The target is a Rha family transcriptional regulator from Pseudomonadota, or possibly one domain of it. Its site is a mostly helical surface near the N terminus, where a hydrophobic patch adjoins polar side chains. All structures and outcomes here come from computation, and no affinity has been measured.

Target sequence: MTPLKKAIFVFGREHIAQAAGVSSPSLVSHWVRRGVPPKHCKAIEKATDGLVTAHDLRPDIFPTPDNLPTEVNQ

Starting nanobody, numbered sequentially along the chain: QVQLVESGGGLVQAGGSLRLSCAASGRGIRVLNMGWFRQAPGKERDIVAAIDWDEGDTYYADSVKGRFTISRDNAKNTVYLQMNSLKPEDTAVYYCNAVVVFEGDPETRLSWGQGTQVTVSS

Folding the sequences together gives this model.
């Protein structure tokens, strides 16, 4: 199951569409096939309380390093 | 504003069954989605099952397919999880969630229950 499909089943297509600021659930379905636009990934992450992250949605855009990143490199 | 009340957890022997319930309440709410997550000790909270409120489409985690059944009662704003053939690895706190709207407000809102413990002994 793709991370976006997980978000849709758990939180509902309307909730995900609303987070992304789009009025059509079919656009969200399109993203299942084509990938989530990078500009929507953080909004979807927030709408899922972090259970589906921007990295989950687009690992090619939002990499997760071996150590969890902070704003201050330690 | 939204209250989610979980029930049905407890201690059960492996191979046994439990039925979880979660009722959503609140003045003027309409439920859009409900689902179940679980969190085992030392693990992340993860999806168990979810149901689309209007169409009744269901999703199950691979680890529970064929053993767990999600269902709904729209009139009571209640979701159920029938858990059969329970295994020790099913031991976790089970949380329900709901996405709702309030009458007159199109904004969707996510709410979580407080969780109910399920313990499966060998």
């Amino acid at each position: 199951m793709t991370p976006l499909k997980k978000a849709i089943f758990v939180f509902g297509r309307e909730h995900i569409a609303q987070a992304a600021g789009v009025s059509s659930p079919s656009l969200v379905s399109h993203w299942v096939r084509r990938g989530v636009p990078p500009k929507h990934c953080k909004a979807i992450e927030k709408a899922t309380d972090g259970l589906v992250t921007a990295h989950d949605l687009r690992p090619d855009i939002f990499p997760t390093p071996d150590n969890l990143p902070t704003e201050v490199n330690q | 504003q939204v209250q989610l009340v979980e029930s049905g957890g407890g201690l059960v022997q492996a191979g046994g069954s439990l039925r979880l319930s979660c009722a959503a309440s609140g003045r003027g709410i309409r439920v859009l989605n409900m689902g179940w997550f679980r969190q085992a000790p030392g693990k992340e909270r993860d999806i168990v099952a979810a149901i689309d409120w209007d169409e009744g489409d269901t999703y199950y985690a691979d680890s529970v397919k064929g053993r767990f059944t999600i269902s709904r009662d729209n009139a009571k704003n209640t979701v159920y999880l029938q858990m059969n053939s329970l295994k020790p690895e099913d031991t976790a706190v089970y949380y329900c969630n709901a996405v709702v709207v309030f009458e007159g407000d199109p904004e969707t809102r996510l709410s979580w229950g407080q969780g109910t413990q399920v313990t499966v002994s060998s």

The starting design, which is the first running best, covers target Phe9, Val10 and Phe11, while its CDR3 reaches target Glu14, His15 and Gln18. All substitutions are in the binder.

The first variant changes Tyr59 to Phe and Thr108 to Leu. Tyr59, in CDR2, rests against target Met1 and Phe9, and Thr108, in CDR3, hydrogen-bonds to target His15 and Gln18. The pair lowers predicted affinity. No reliable pose emerges, possibly because leucine lacks threonine's hydrogen-bonding hydroxyl.

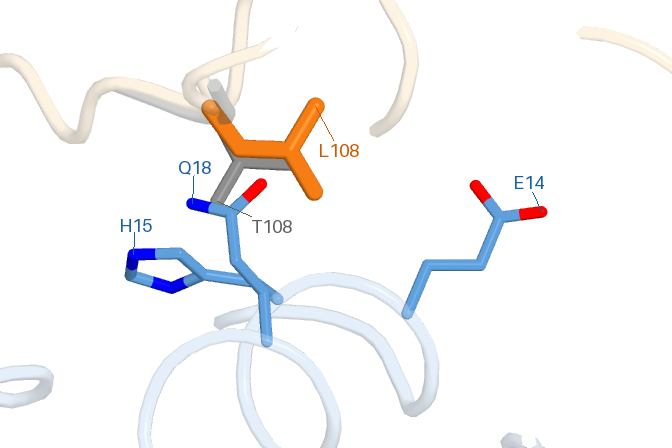
Thr108 to Leu beside target Glu14, His15 and Gln18, with the old side chain gray, the new one orange and target residues blue. These views use one predicted model apiece and draw its polar contacts as dashes; some don't hold up in repeat predictions, and the text doesn't count them.

The next variant changes Leu32 to Asn, Tyr59 to Met and Glu107 to Arg. Leu32, in CDR1, grazes target Glu14, and Glu107, in CDR3, grazes target Gln18. Owing to these substitutions, the modelled complex strengthens, and this becomes the running best. Met59 adds target Lys6 to the tyrosine's contacts, and binder Asp57 settles against target Phe9, while Asn32 and Arg107 remain peripheral. Flexible methionine may fit the patch well, though its share of the gain is unknown.

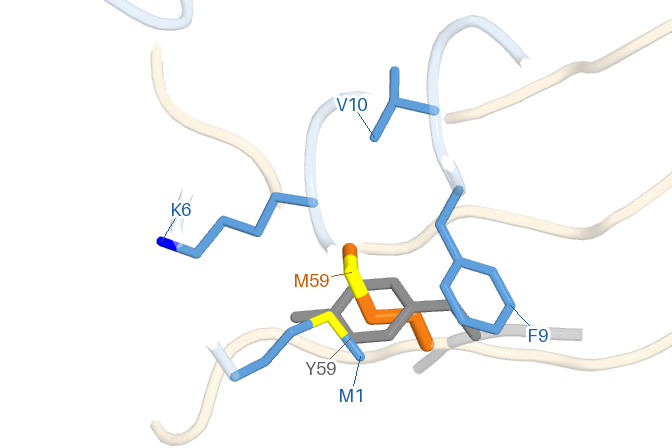
Tyr59 to Met beside target Met1, Lys6, Phe9 and Val10.

Met59 to Tyr is then combined with Val99 to Arg and Leu110 to Ile, both in CDR3. Val99 lies against target Phe11 and His15, and Leu110 against target Phe11, Thr48 and Asp49. With these introduced, we see much looser predicted binding. The complex cannot be placed with confidence, and a long, charged arginine may be hard to accommodate in valine's space.

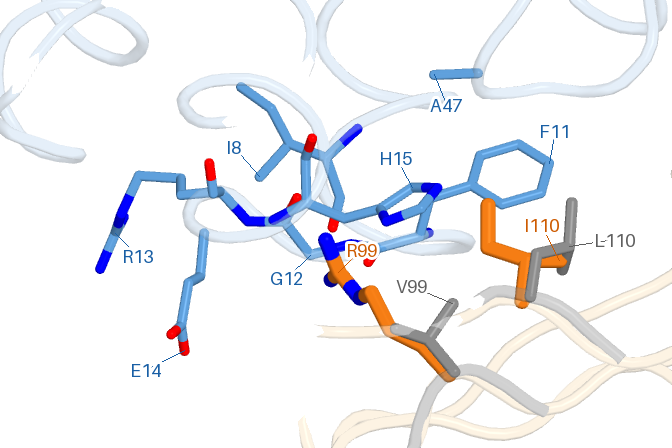
Val99 to Arg and Leu110 to Ile, laid onto the earlier pose near target Phe11, Glu14 and His15.

A related variant makes Met59 to Tyr and Leu110 to Ile alongside Val99 to Pro, at the same contacts. This set sharply lowers predicted affinity. The pose is again uncertain. Proline could distort the CDR3 backbone, but the shared isoleucine could also explain both results.

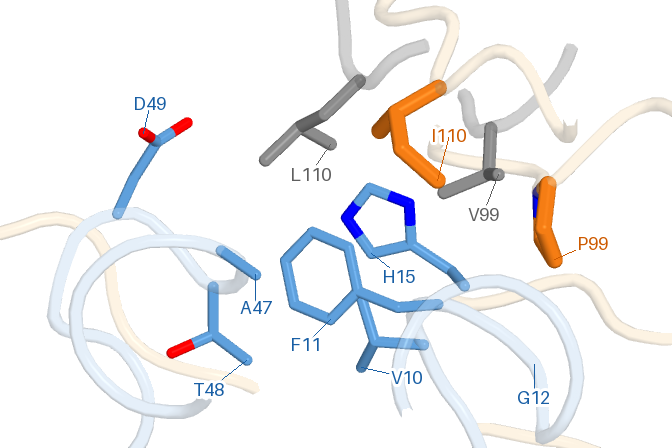
Leu110 to Ile and Val99 to Pro near target Phe11, His15, Thr48 and Asp49.

Next, Thr58 to Ala accompanies Met59 to Tyr. Thr58 only brushes target Phe9, beside the methionine's patch. The modelled complex stays about as strong as before, and the running best is retained. Ala58 makes no lasting contact, and Tyr59 keeps target Met1 and Phe9 but loses Lys6. Tyrosine seems tolerable here, which points to positions 99 and 110 for the preceding losses.

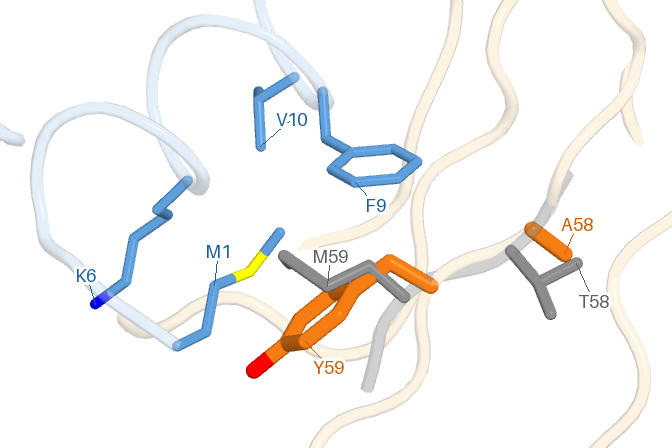
Met59 to Tyr and Thr58 to Ala near target Met1, Lys6, Phe9 and Val10.

Another variant changes Ala50 to Trp, Thr108 to Asn and Leu110 to Gln. Ala50, in CDR2, sits against target Val10, Thr108 bonds to target His15 and Gln18, and Leu110 meets target Phe11. Introducing all three gives far looser predicted binding. No dependable pose is found. Tryptophan may crowd Val10, and glutamine makes a hydrophobic contact polar.

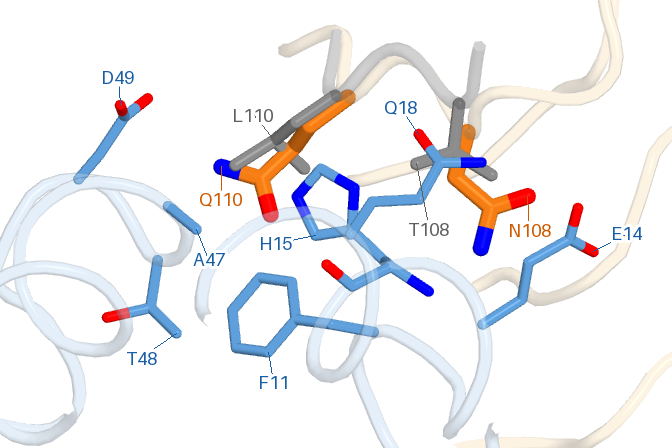
Thr108 to Asn and Leu110 to Gln, laid onto the earlier pose near target Phe11, His15, Gln18 and Asp49.

The next substitutions are Asn32 to His, Asn33 to Tyr and Asp57 to Met. Asn32 skims target Glu14, and Asp57 leans on target Phe9. Asn33, in CDR1, hydrogen-bonds to the Phe9 backbone and touches Val10 and Phe11. Together the changes lower predicted affinity. Tyr33 meets target Phe11 and Gly12 without that bond, His32 has no stable partner, and Met57 only grazes Phe9. The lost bond is a plausible cause, although binder Ala50, Met59 and Pro106 also lose contacts.

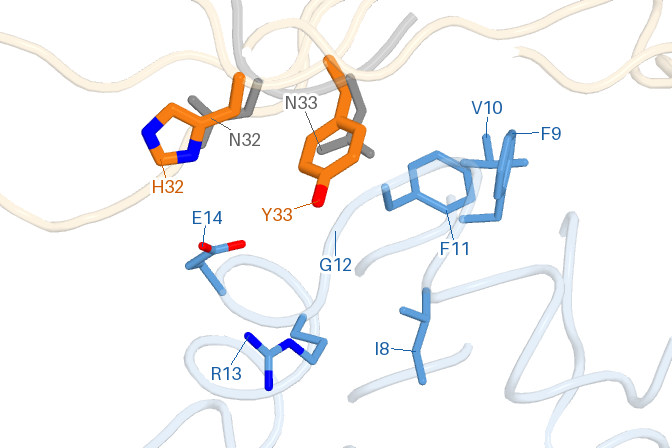
Asn33 to Tyr and Asn32 to His near target Phe9, Phe11, Gly12 and Glu14.

Asn33 to Asp is then tried with Val99 to Leu and Arg107 to Val. These alter the bond to target Phe9, the contact with Phe11 and His15, and a glancing touch on Gln18, respectively. The modelled complex weakens greatly as a result. Its geometry is unresolved. Aspartate resembles asparagine in shape but cannot donate a hydrogen bond to a backbone carbonyl, and leucine may be too large at 99.

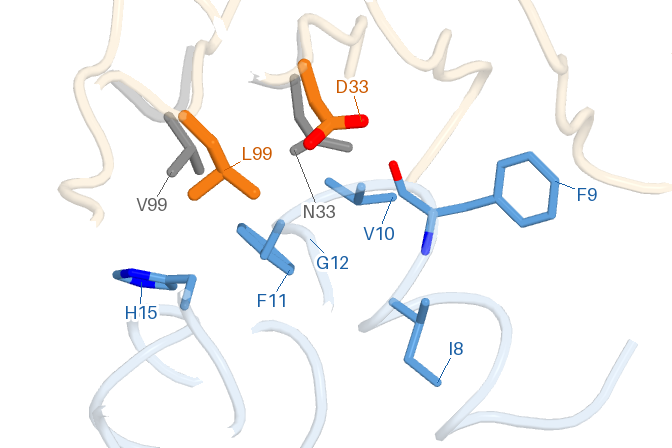
Asn33 to Asp and Val99 to Leu, laid onto the earlier pose near target Phe9, Phe11 and His15.

The following variant changes Asp52 to Asn and Glu55 to Ser, two CDR2 residues without persistent target contact. With this pair, we see tighter predicted binding, and both are carried into the running best. Asn52 just reaches target Phe9, while Ser55 stays clear. Binder Ala50 gains contact with Phe9 and Arg107 with target Gln18, where binder Pro106 and Thr108 lose some contact. These shifts do not clearly explain the gain, but shedding negative charge may help.

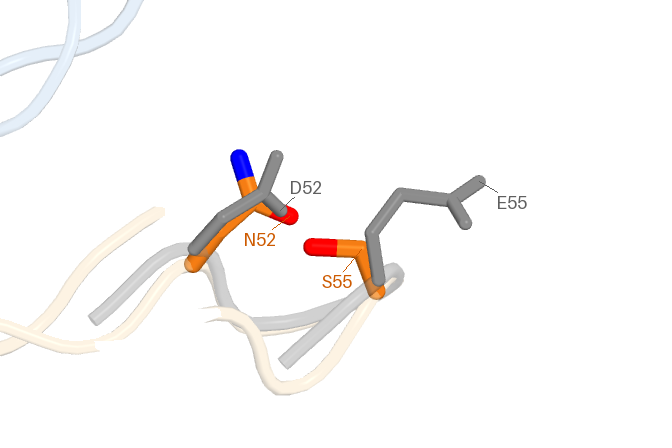
Asp52 to Asn and Glu55 to Ser, with no target residue close enough to be drawn.

Next come Asn33 to Trp, Met59 to Leu and Thr108 to Leu. Met59 covers target Met1 and Phe9, while Asn33 and Thr108 bond to the target's Phe9 backbone and its His15 and Gln18, respectively. The combination cuts predicted affinity steeply. No credible pose remains, perhaps because both polar anchors give way to larger hydrophobic groups.

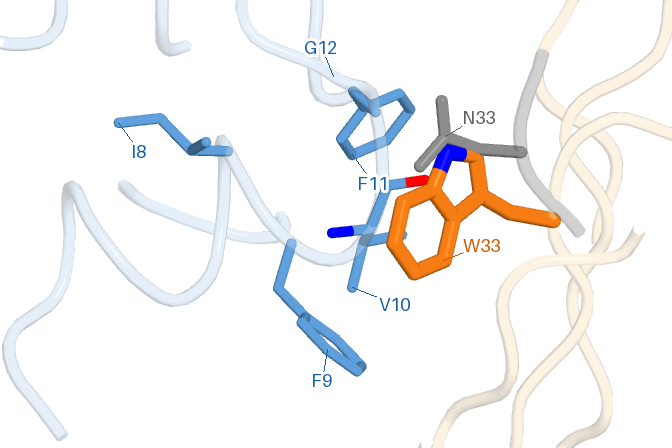
Asn33 to Trp beside target Phe9, Val10, Phe11 and Gly12.

Another variant changes Asn32 to Leu, Met59 to Phe and Asn97 to Arg. Asn32 now has no steady partner, Met59 lies on target Met1 and Phe9, and Asn97, in CDR3, brushes target Val10 and Phe11. Owing to these substitutions, the modelled complex strengthens, giving a new running best. Leu32 presses against target Glu14, Phe59 spans Met1, Lys6 and Val10, and Arg97 hydrogen-bonds to the Val10 backbone. In the framework, binder Ile47 takes over target Leu51 from Phe37. Arginine's reach probably allows a bond that asparagine cannot make, though all three changes may contribute.

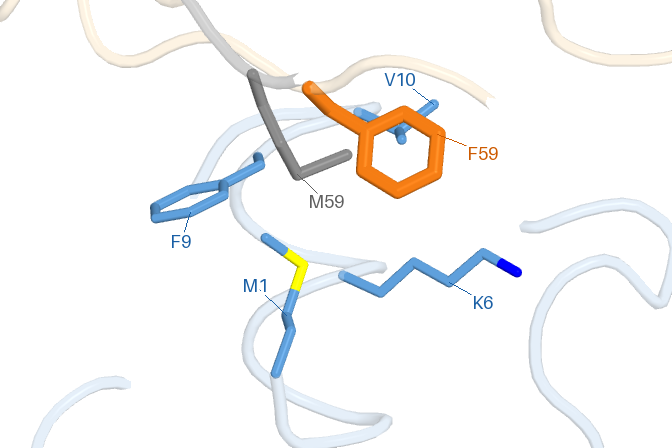
Met59 to Phe beside target Met1, Lys6, Phe9 and Val10.

Thr58 to Ala, Phe59 to Tyr and Arg107 to Pro follow. Thr58 and Arg107 only skim target Phe9 and Gln18, respectively, flanking the broader contact of Phe59. With all three in place, predicted binding is looser. Tyr59 retains the phenylalanine's partners and adds Phe9, and the other positions stay marginal, but binder Asp57 loses Phe9. The contacts say little about the decline, although proline may constrain the loop next to Thr108.

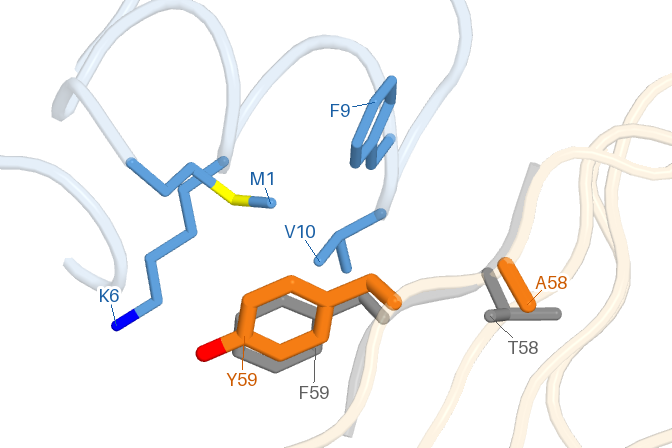
Phe59 to Tyr and Thr58 to Ala near target Met1, Lys6, Phe9 and Val10.

The next variant changes Asn52 to Tyr, Phe59 to Tyr and Leu110 to Ile. Asn52 lightly touches target Ile8, Phe9 and Gly12, Phe59 covers its patch, and Leu110 now rests on target His15. These substitutions greatly lower predicted affinity. The binder has no well-defined placement. A ring may crowd position 52, and isoleucine's branching near the backbone may fit poorly at 110.

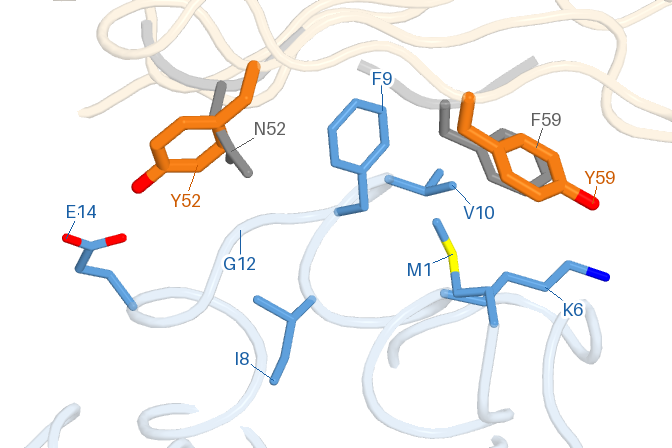
Phe59 to Tyr and Asn52 to Tyr near target Met1, Lys6, Ile8, Phe9 and Gly12.

Phe59 to Tyr is then paired with Arg97 to Asn, altering the residues that cover target Val10 and bond to its backbone. Through this pair, the modelled complex weakens severely. Tyr59 meets only target Met1 and Phe9, Asn97 makes no bond, and binder Leu32 and Leu110 lose target Glu14 and His15. Because tyrosine accompanied a smaller decline when Arg97 was kept, the arginine probably matters.

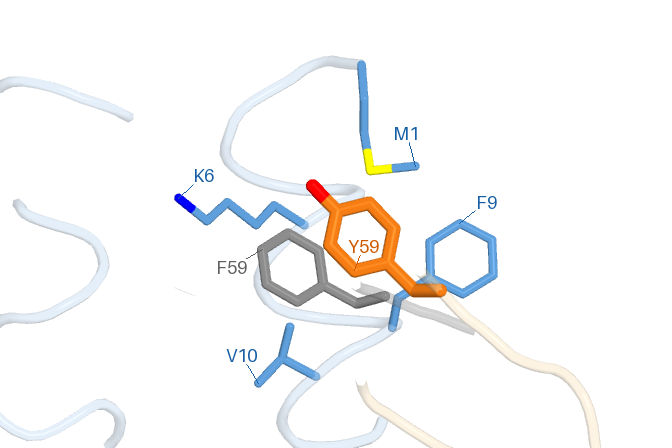
Phe59 to Tyr beside target Met1, Lys6, Phe9 and Val10.

Another set is Asn33 to Thr, Phe59 to Leu and Arg107 to Lys. Asn33 bonds to target Phe9 and touches Phe11, Phe59 reaches Met1, Lys6 and Val10, and Arg107 grazes Gln18. On introducing these, we see much looser predicted binding. Thr33 bonds to the Val10 backbone instead and leaves Phe11, Leu59 trades Lys6 for Phe9, and Lys107 remains peripheral. The relocated bond may be a poor replacement for asparagine's.

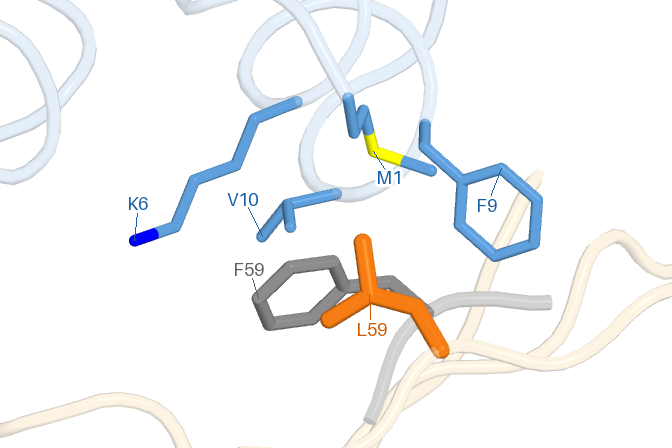
Phe59 to Leu beside target Met1, Lys6, Phe9 and Val10.

Leu32 to Tyr and Ala50 to Ile enlarge the side chains facing target Glu14 and Val10, respectively. The pair lowers predicted affinity by a wide margin. No trustworthy pose results. As with tryptophan earlier, position 50 may lack room, although Tyr32 could share responsibility.

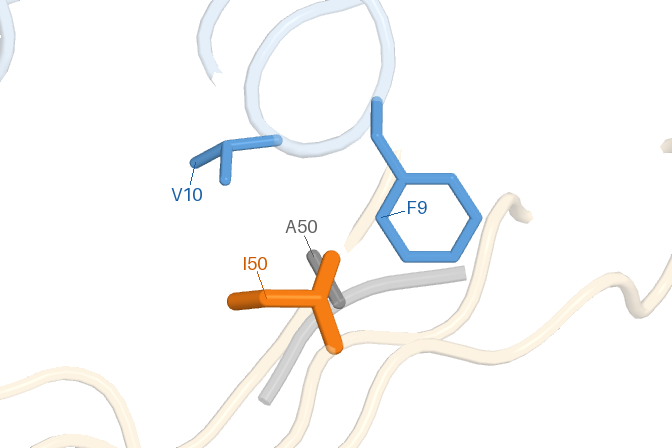
Ala50 to Ile beside target Phe9 and Val10.

The next variant changes Asp57 to Gly, Val99 to Gly and Arg107 to Thr. Asp57 lies against target Phe9, Val99 against Phe11 and His15, and Arg107 near Gln18. With these changes, the modelled complex weakens drastically. Its arrangement is uncertain, and the glycines probably remove useful packing while loosening their loops.

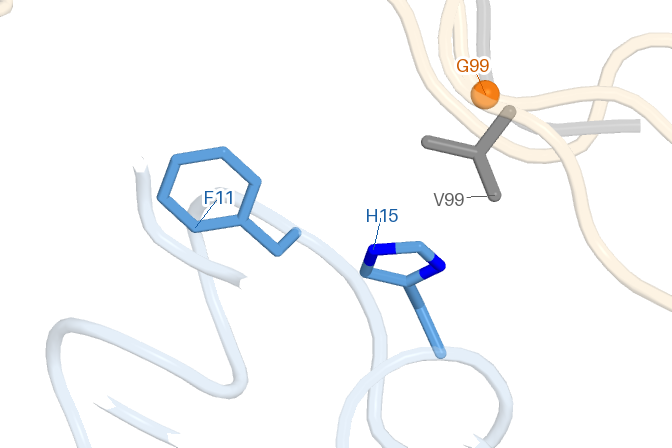
Val99 to Gly beside target Phe11 and His15.

Asn52 to Phe and Asp57 to Ser alter a light and a firmer contact with target Phe9, respectively. When both are introduced, predicted binding is far looser. Phe52 lodges against target Phe9 and Gly12, Ser57 loses contact, and binder Leu32 leaves target Glu14. Binder Asn33 moves its backbone bond from Phe9 to Phe11, suggesting that the added ring displaces CDR1.

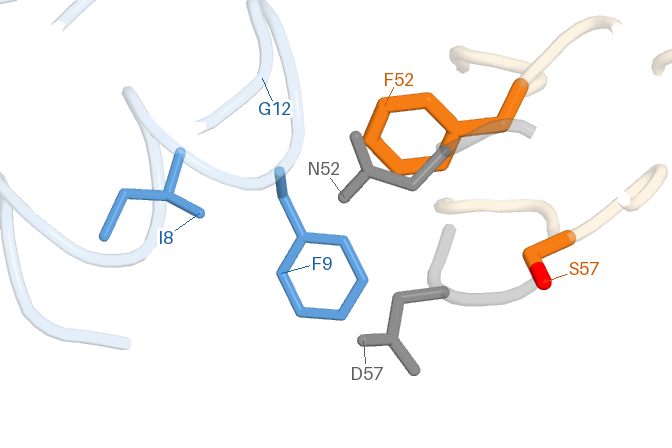
Asn52 to Phe and Asp57 to Ser near target Ile8, Phe9 and Gly12.

The overall best is the variant that introduced Arg97, with a confidently modelled interface and far stronger predicted binding than the start. Its net substitutions are Asp52 to Asn, Glu55 to Ser, Tyr59 to Phe, Asn97 to Arg and Glu107 to Arg.

Final sequence: QVQLVESGGGLVQAGGSLRLSCAASGRGIRVLNMGWFRQAPGKERDIVAAINWDSGDTFYADSVKGRFTISRDNAKNTVYLQMNSLKPEDTAVYYCRAVVVFEGDPRTRLSWGQGTQVTVSS

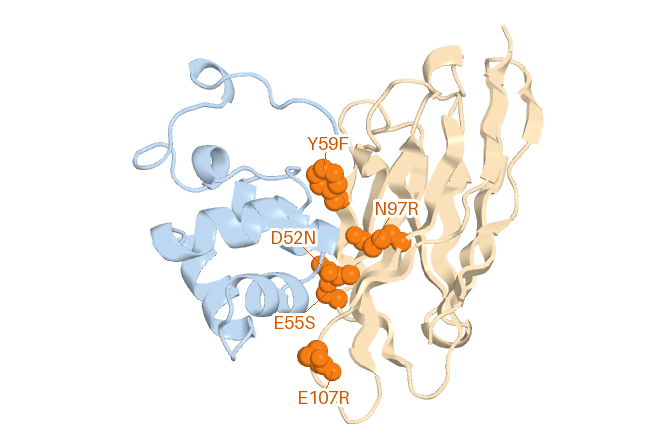
The final complex, with the target pale blue, the binder pale orange and side chains that differ from the start as orange spheres.

For this target, the predictions favor hydrogen bonds set among closely fitted hydrophobic contacts, although no substitution was tested alone. Binder Asn33 and Arg97 bond to the backbone of target Phe9 and Val10, and Thr108 bonds to target His15 and Gln18. Around them, the favored binder side chains are a small Ala50 and aliphatic Ile47 at Val10, a hydrophobic Phe59 across Met1, Lys6 and Val10, a compact Val99 at Phe11 and His15, Leu110 at His15, Leu32 at Glu14 and Asp57 at Phe9. Modest, neutral side chains appear to suit positions 52 and 55. The predictions argue against bulk at 50, rings at 52, and replacing Asn33, Arg97, Val99, Thr108 or Leu110, even with similar residues.